# Mutating a minibinder against an AraC family regulator

The starting design is a 64-residue minibinder directed at an AraC family transcriptional regulator from Xanthocytophaga, possibly a single domain of it. All structures and binding effects described here are computed, not measured.

Target sequence: MPNLDIITDSKESIQHSFDRIATDLIHNWHLKVNDTLYSFTEIEFYFFMTDIHQDTASREHNYDKGFWRFHQKGLDITFQSQDNSDGGILIRGLKTHTEYINGPVLVLEHIFRKMDSIIMLNKEFGLVLKPEPSDELIYKTQRHGLPHNPENEFKEELYRYFINLEHWNKRHINPLEKARIRKNSVLVGNS

Starting binder sequence: MKRRTFDIDEIREEFEKLYEENKENLEKMPPSKYRRLLHLGFAIAASDSGNKVVVELDEDDFDD

A model of the two together, with the target as the first chain:
């Protein structure tokens, strides 16, 4: 299981924790679904903490860290809930060696269809370490599709991490959104 | 809108109910019901693989 701990000393320490976790998930971990190994291509961070990080886009929960939370907009991995904080990581994109799946609902539906035999066969699901870390350049940009809330001071923060934008499935992303992502992205690791 | 959260025992019960009601005509299920069936089934598989799971669905998801 990856280390999902967030250092909450400051906004900057939280953001550095996001960079670390995103890099670890993308470079070091596969999502295994039965016989298929996926790599993460796009993930999006949500974290609320009283005073320090009041990101109201984060959905409140009361689960321990490392839950898989299945909901109408996709699939999350949870951060530890505490009295003053909670959050999670939305999976927005996956790839195999042959295809990219882009969009959080499409990701969820794709892996559900891979489990079509879920009723009749043995099933495997979970995070497994890659035999070798991958080395893709990781970029971050603003989150997309956030609820309108003019008082959320964190709505423009770069909490959407991605790789290999030019290889994304053209049917899953329109050209205007792709161009906006390209224009607004920042390389992770170049503070 | 009410959001319903399922623990693993509730997930299994709801899956079995929904599957038994529709298993002979899965291709004719409304999209929201099919998605619900798949969410529950996937959560069961994830739990059986040793993961901690929760399912959160809005009541309106049945009308897709």
């Amino acid at each position: 299981m990856p280390n999902l701990d967030i250092i909450t000393d400051s906004k900057e320490s939280i953001q550095h924790s996001f960079d670390r976790i995103a890099t670890d998930l993308i470079h070091n971990w596969h999502l295994k679904v039965n016989d298929t190994l996926y790599s993460f291509t796009e993930i999006e961070f949500y974290f609320f903490m009283t005073d320090i990080h009041q990101d109201t886009a984060s959905r409140e929960h009361n689960y321990d860290k490392g839950f898989w939370r299945f909901h109408q907009k996709g699939l999350d991995i949870t951060f530890q809930s505490q009295d003053n904080s909670d959050g999670g990581i939305l999976i927005r994109g996956l790839k195999t060696h042959t295809e990219y799946i882009n969009g959080p609902v499409l990701v969820l539906e794709h892996i559900f269809r891979k489990m079509d035999s879920i009723i009749m066969l043995n099933k495997e699901f979970g995070l497994v370490l890659k035999p070798e870390p991958s080395d893709e350049l990781i970029y971050k940009t603003q989150r997309h599709g956030l609820p309108h809330n003019p008082e959320n001071e964190f709505k423009e923060e770069l909490y959407r991490y991605f790789i290999n934008l030019e290889h994304w499935n053209k049917r899953h992303i329109n050209p205007l959104e792709k161009a906006r992502i390209r224009k607004n992205s920042v390389l992770v690791g170049n503070s | 809108m009410k959001r319903r959260t399922f623990d693993i025992d509730e997930i299994r019960e709801e899956f079995e109910k929904l599957y038994e009601e529709n298993k002979e005509n899965l291709e004719k299920m409304p999209p929201s019901k099919y998605r619900r069936l798949l969410h529950l089934g996937f959560a069961i598989a994830a739990s059986d693989s040793g993961n901690k799971v929760v399912v959160e669905l809005d009541e309106d998801d049945f009308d897709d």

The binder's second helix lies across a hydrophobic target surface that includes Phe70, Leu108, Phe112, Met115 and Phe125. Its second strand and the preceding loop run alongside the target strand bearing Trp68 and Phe70, forming backbone hydrogen bonds. Salt bridges join binder Arg35 to target Glu109, and binder Glu56 to target Arg59 and Arg69.

Each mutant is built from, and compared with, the best design so far, called the template.

## F42Y and A43V

According to the prediction, F42Y with A43V makes the binder worse at holding the target, so the template stays. In the binder's second helix, Phe42 touches target Phe70, Leu108, Ile111, Phe112, Met115 and Phe125. Tyr42 retains only Phe112 and Met115 and adds Asp116, while Val43 meets Phe70 as alanine did. Neighboring helix residues also lose contacts. The hydroxyl may suit this nonpolar surface poorly, or the added bulk may displace the helix.

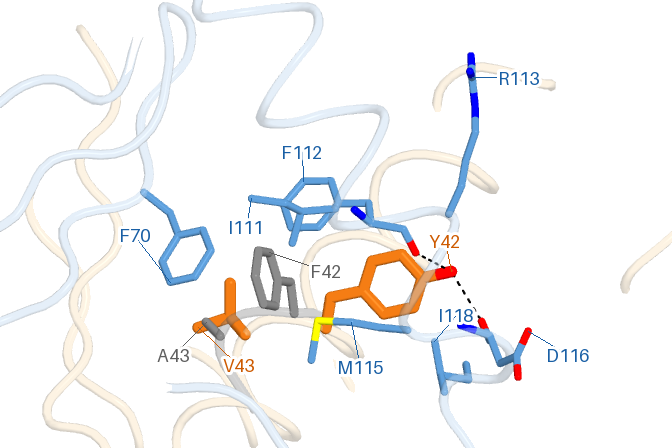
F42Y and A43V near target Phe70, Phe112 and Met115, with old side chains gray, new ones orange and target residues blue. Throughout, dashed lines are the polar contacts of just the one model drawn; the discussion ignores those that don't recur across predictions.

## H39F and D58T

With H39F and D58T, predicted affinity stays about where it was, and neither is kept. Phe39, in the helix, holds on to target Phe112 and trades Leu108 for Phe70 and His71. On the strand, Asp58 only grazes target Gln72, and threonine makes no lasting contact. Gains and losses elsewhere in the interface may roughly cancel.

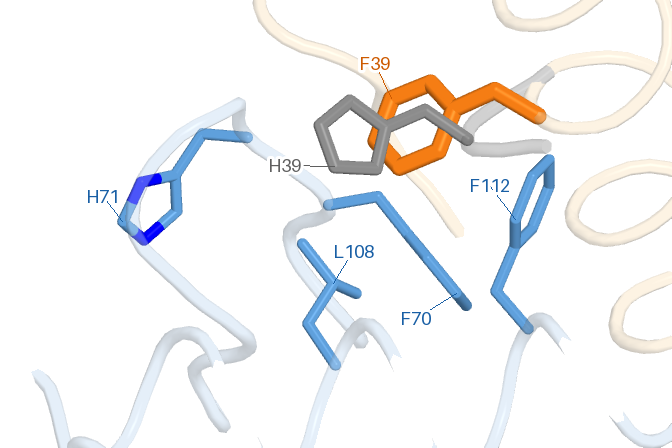
H39F beside target Phe70, His71, Leu108 and Phe112.

## K52G and V53F

As a result of K52G and V53F, much of the predicted affinity is lost, and both are discarded. In the template, loop residue Lys52 rests on target Phe67 and bonds backbone to backbone with Trp68, while strand residue Val53 touches Phe70. The mutant cannot be placed reliably on the target. Glycine might loosen the strand pairing, or phenylalanine might crowd it.

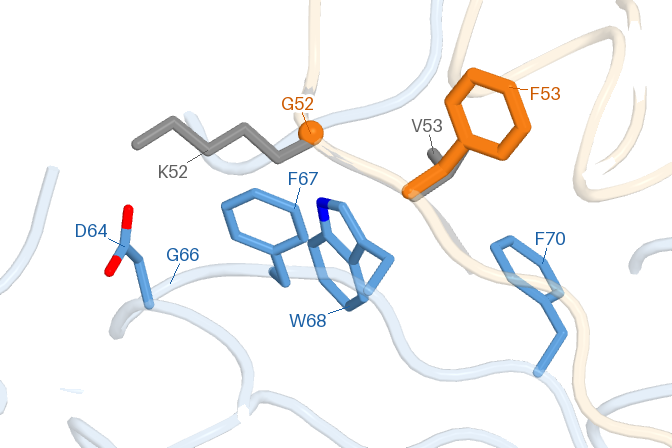
K52G and V53F with target Phe67, Trp68 and Phe70.

## R3K

Once R3K is made, the binder is expected to grip about as tightly as the template, which is retained. Arg3, in the first strand, lies against target Arg59 despite their like charges. Lysine gives up the packing but leaves a positive charge nearby, so any repulsion presumably persists.

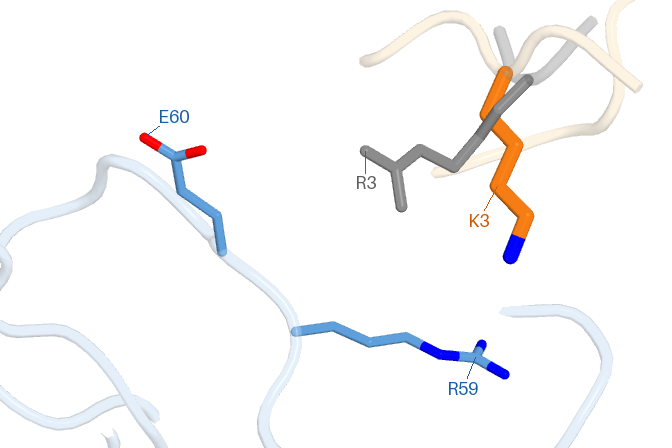
R3K near target Arg59 and Glu60.

## A46S and D58S

In the A46S and D58S mutant, predicted recognition of the target is poorer than in the template, so it is set aside. Helix residue Ala46 nestles against target Phe70 and Phe125, whereas Asp58 is peripheral. No dependable bound structure emerges. A hydroxyl against aromatic rings is a plausible cost, although serine at 46 is not tested alone.

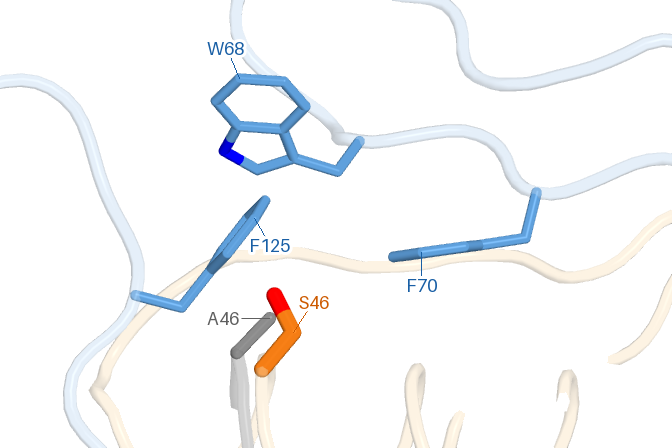
A46S among target Trp68, Phe70 and Phe125.

## N51Y and D61N

Predicted affinity with N51Y and D61N is compromised, and the template stands. Binder Asn51, in the loop before the second strand, touches and hydrogen-bonds to both target Trp68 and Phe125, the latter through its backbone. Binder Asp61, in a later loop, merely brushes Gln72. The mutant's placement is uncertain, but a tyrosine ring would probably struggle to reproduce the bonds of a compact amide.

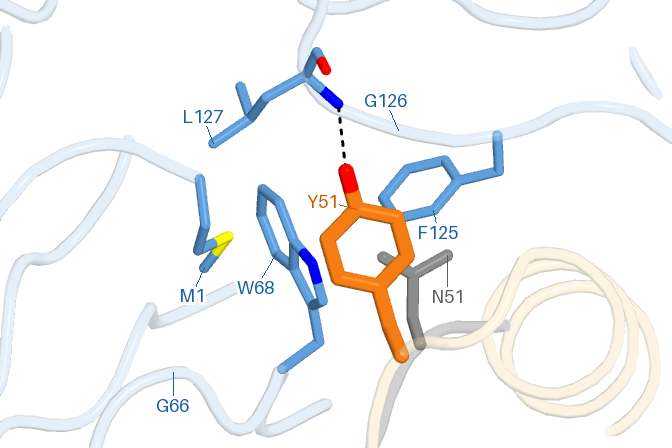
N51Y near target Trp68, Phe125 and Gly126.

## H39I and S49N

The prediction is that H39I with S49N makes the binder better at holding the target, and this mutant becomes the template. Ile39 keeps target Phe112 and exchanges Leu108 for Phe70 and Gln72. At the helix end, Asn49 preserves serine's hydrogen bond to the Lys123 backbone and its packing on Glu124, but loses Phe125. Binder Arg35 also gains a bond to the Gln72 backbone, and Ala45 reaches Met120. An aliphatic side chain may suit the nonpolar patch at 39, though either mutation could be responsible.

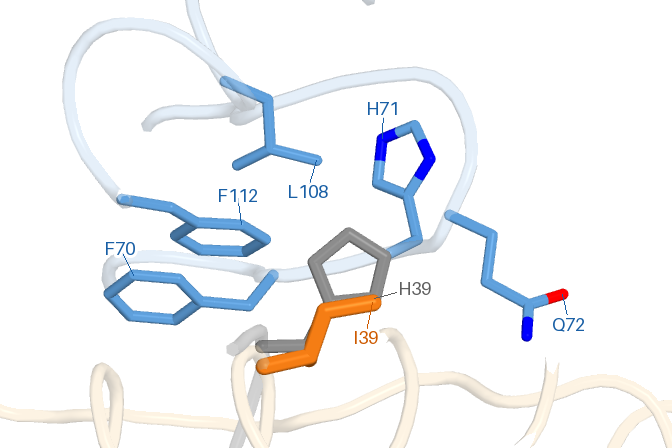
H39I with target Phe70, Gln72, Leu108 and Phe112.

## L38Q

With L38Q, computed affinity rises, and the mutation joins the template. Leucine and glutamine at this helix position both touch target Phe112 and Ile118. Elsewhere, binder Tyr19 reaches Ile119, and Arg35 gains Phe112 while losing its bond to Gln72. The local contacts do not explain the improvement; perhaps glutamine packs with its methylene groups while exposing its amide to water.

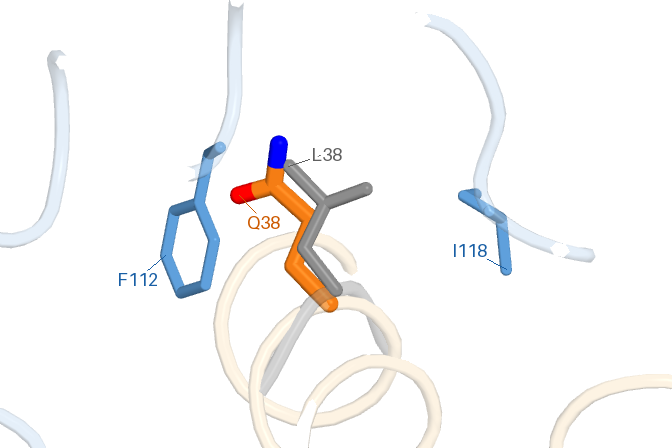
L38Q beside target Phe112 and Ile118.

## I39L and V54I

As a result of I39L and V54I, predicted affinity is gained, and both are carried forward. Leu39 keeps target Phe70, Gln72 and Phe112 and adds His71 and Leu108, suggesting that its shape fills this patch more completely. Ile54, β-branched like valine and thus suited to a strand, preserves the packing on Tyr63, Phe67 and Arg69 and the backbone bonds to Trp68 and Phe70. Their separate contributions are unknown.

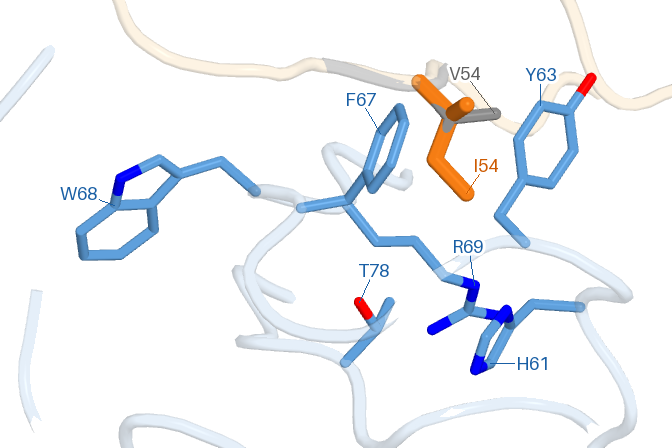
V54I against target Tyr63, Phe67 and Arg69.

## Q38F and N51T

Once Q38F and N51T are made, the binder is predicted to grip far more loosely than the template, so neither survives. Phe38 extends from target Phe112 to Met115 and Ile118, but binder Leu39 loses His71, Gln72 and Leu108. Thr51 still touches Trp68 and bonds to the Phe125 backbone, yet lacks asparagine's hydrogen bond to Trp68. Either a shifted helix or the missing bond could outweigh the new packing.

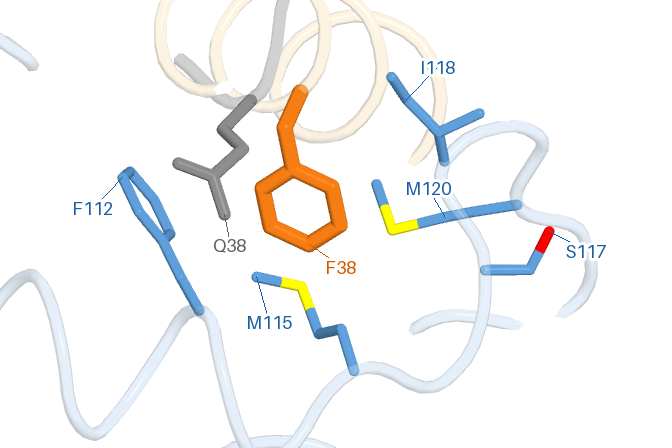
Q38F near target Phe112, Met115 and Ile118.

## Y34F

In the Y34F mutant, modelled recognition about equals that of the template, which remains in place. Either ring at this helix position rests on target Ile118, so the hydroxyl appears to contribute little.

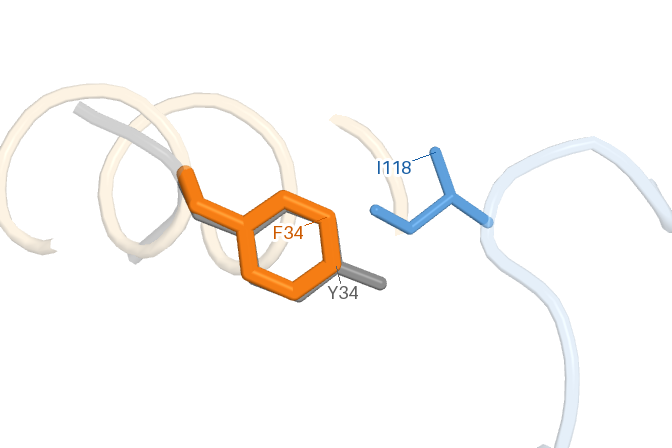
Y34F beside target Ile118.

## R3S

Predicted affinity with R3S is essentially unaltered, and the mutation is not adopted. Serine replaces the like-charge pairing with target Arg59 by a hydrogen bond. That looks favorable, but together with the lysine result it suggests that this strand position has little influence.

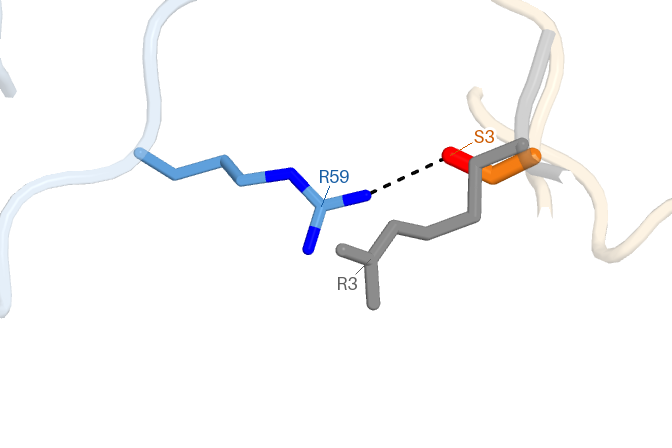
R3S beside target Arg59.

## Y34W and V55I

According to the prediction, Y34W with V55I makes the binder much worse at holding the target, and both are dropped. Trp34 touches target Ile118 as tyrosine did. On the strand, Ile55 packs against Phe70, which valine scarcely reaches. Meanwhile binder Leu39 loses Phe70, and Arg35 regains its bond to the Gln72 backbone. Isoleucine may compete with Leu39 for Phe70, although the larger ring at 34 could also be responsible.

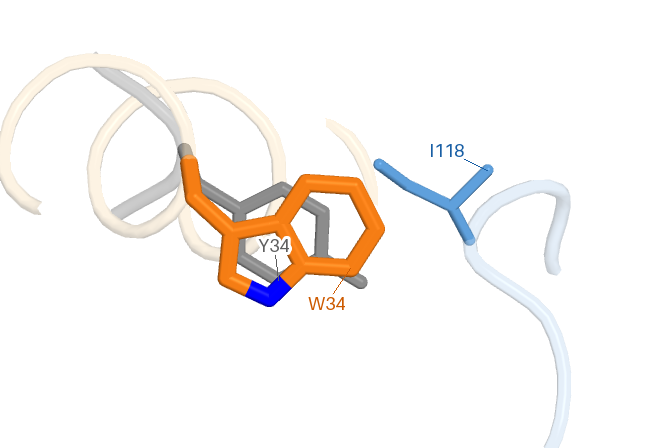
Y34W beside target Ile118.

## R35Y and R36Y

With R35Y and R36Y, expected affinity falls, leaving the template unchanged. In the helix, Tyr35 keeps target Phe112 and adds Gln72, but cannot form arginine's salt bridge with Glu109. Arg36 only skims Gln72, and its replacement finds no stable partner. Binder Leu39 also loses Gln72. A new salt bridge between binder Asp58 and target Arg59 apparently fails to compensate.

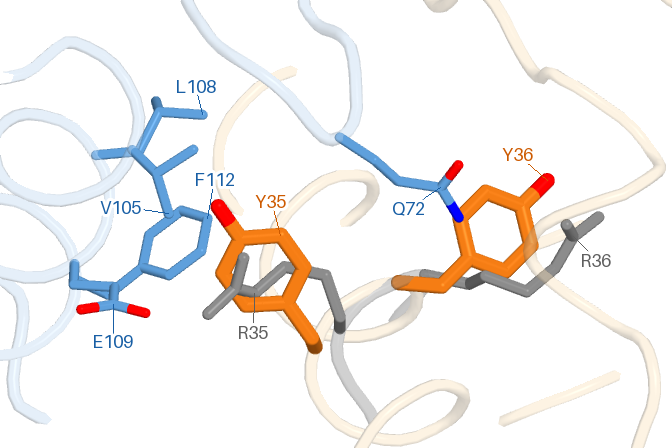
R35Y and R36Y near target Gln72, Glu109 and Phe112.

## F42A and A45V

As a result of F42A and A45V, the binder gains predicted affinity, and both are kept. Despite its size, Ala42 still touches target Phe70 and Phe112, giving up Met115. One helical turn along, Val45 picks up Met115 while keeping alanine's contact with Lys123. Binder Asn49 gains Phe125, and Val53 loses Phe70. Redistributing bulk may let the helix seat better, but neither mutation is tested alone.

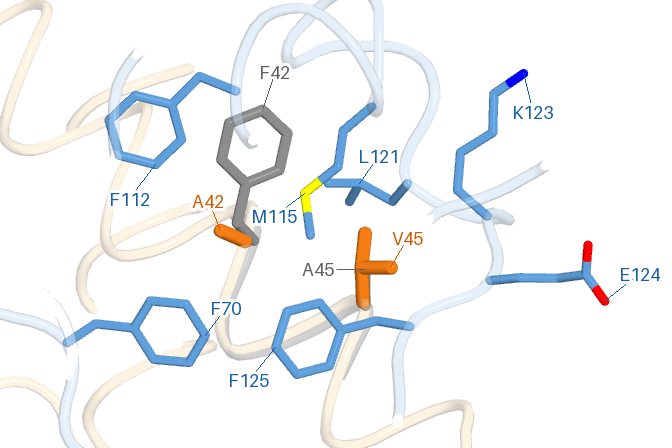
F42A and A45V with target Phe70, Phe112, Met115 and Lys123.

## The final design

This mutant is the best overall, differing from the start by L38Q, H39L, F42A, A45V, S49N and V54I. Its interface is modelled with confidence, and its predicted binding is far better than the starting design's.

Final binder sequence: MKRRTFDIDEIREEFEKLYEENKENLEKMPPSKYRRLQLLGAAIVASDNGNKVIVELDEDDFDD

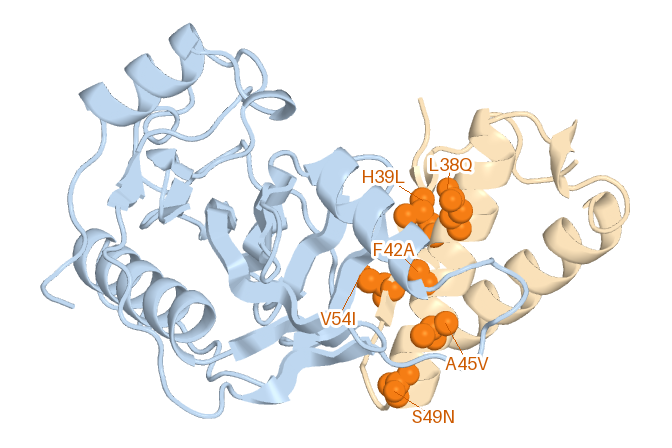
The final complex, with the target pale blue, the binder pale orange and side chains that differ from the start as orange spheres.

## What this target wants

The predictions favor a helix with modestly sized side chains over target Phe70, Phe112, Met115 and Phe125: leucine at binder position 39, alanine at 42 paired with valine at 45, and alanine at 43 and 46. Glutamine is preferred at 38, and either tyrosine or phenylalanine at 34 covers target Ile118.

Around this core, the favored design uses binder Arg35 to pair with target Glu109, Asn49 to bond to the Lys123 backbone, and Asn51 to bond to Trp68 and Phe125. Binder Lys52, Ile54 and Glu56 maintain the strand pairing, with Glu56 also meeting target Arg59 and Arg69. Position 3 tolerates the changes tried.

The predictions argue against hydroxyls at 42 or 46, extra bulk at 34, 38, 43, 53 or 55, glycine at 52, and replacing Arg35 or Asn51. Each of these warnings comes from a double mutant, so none is established for a single position.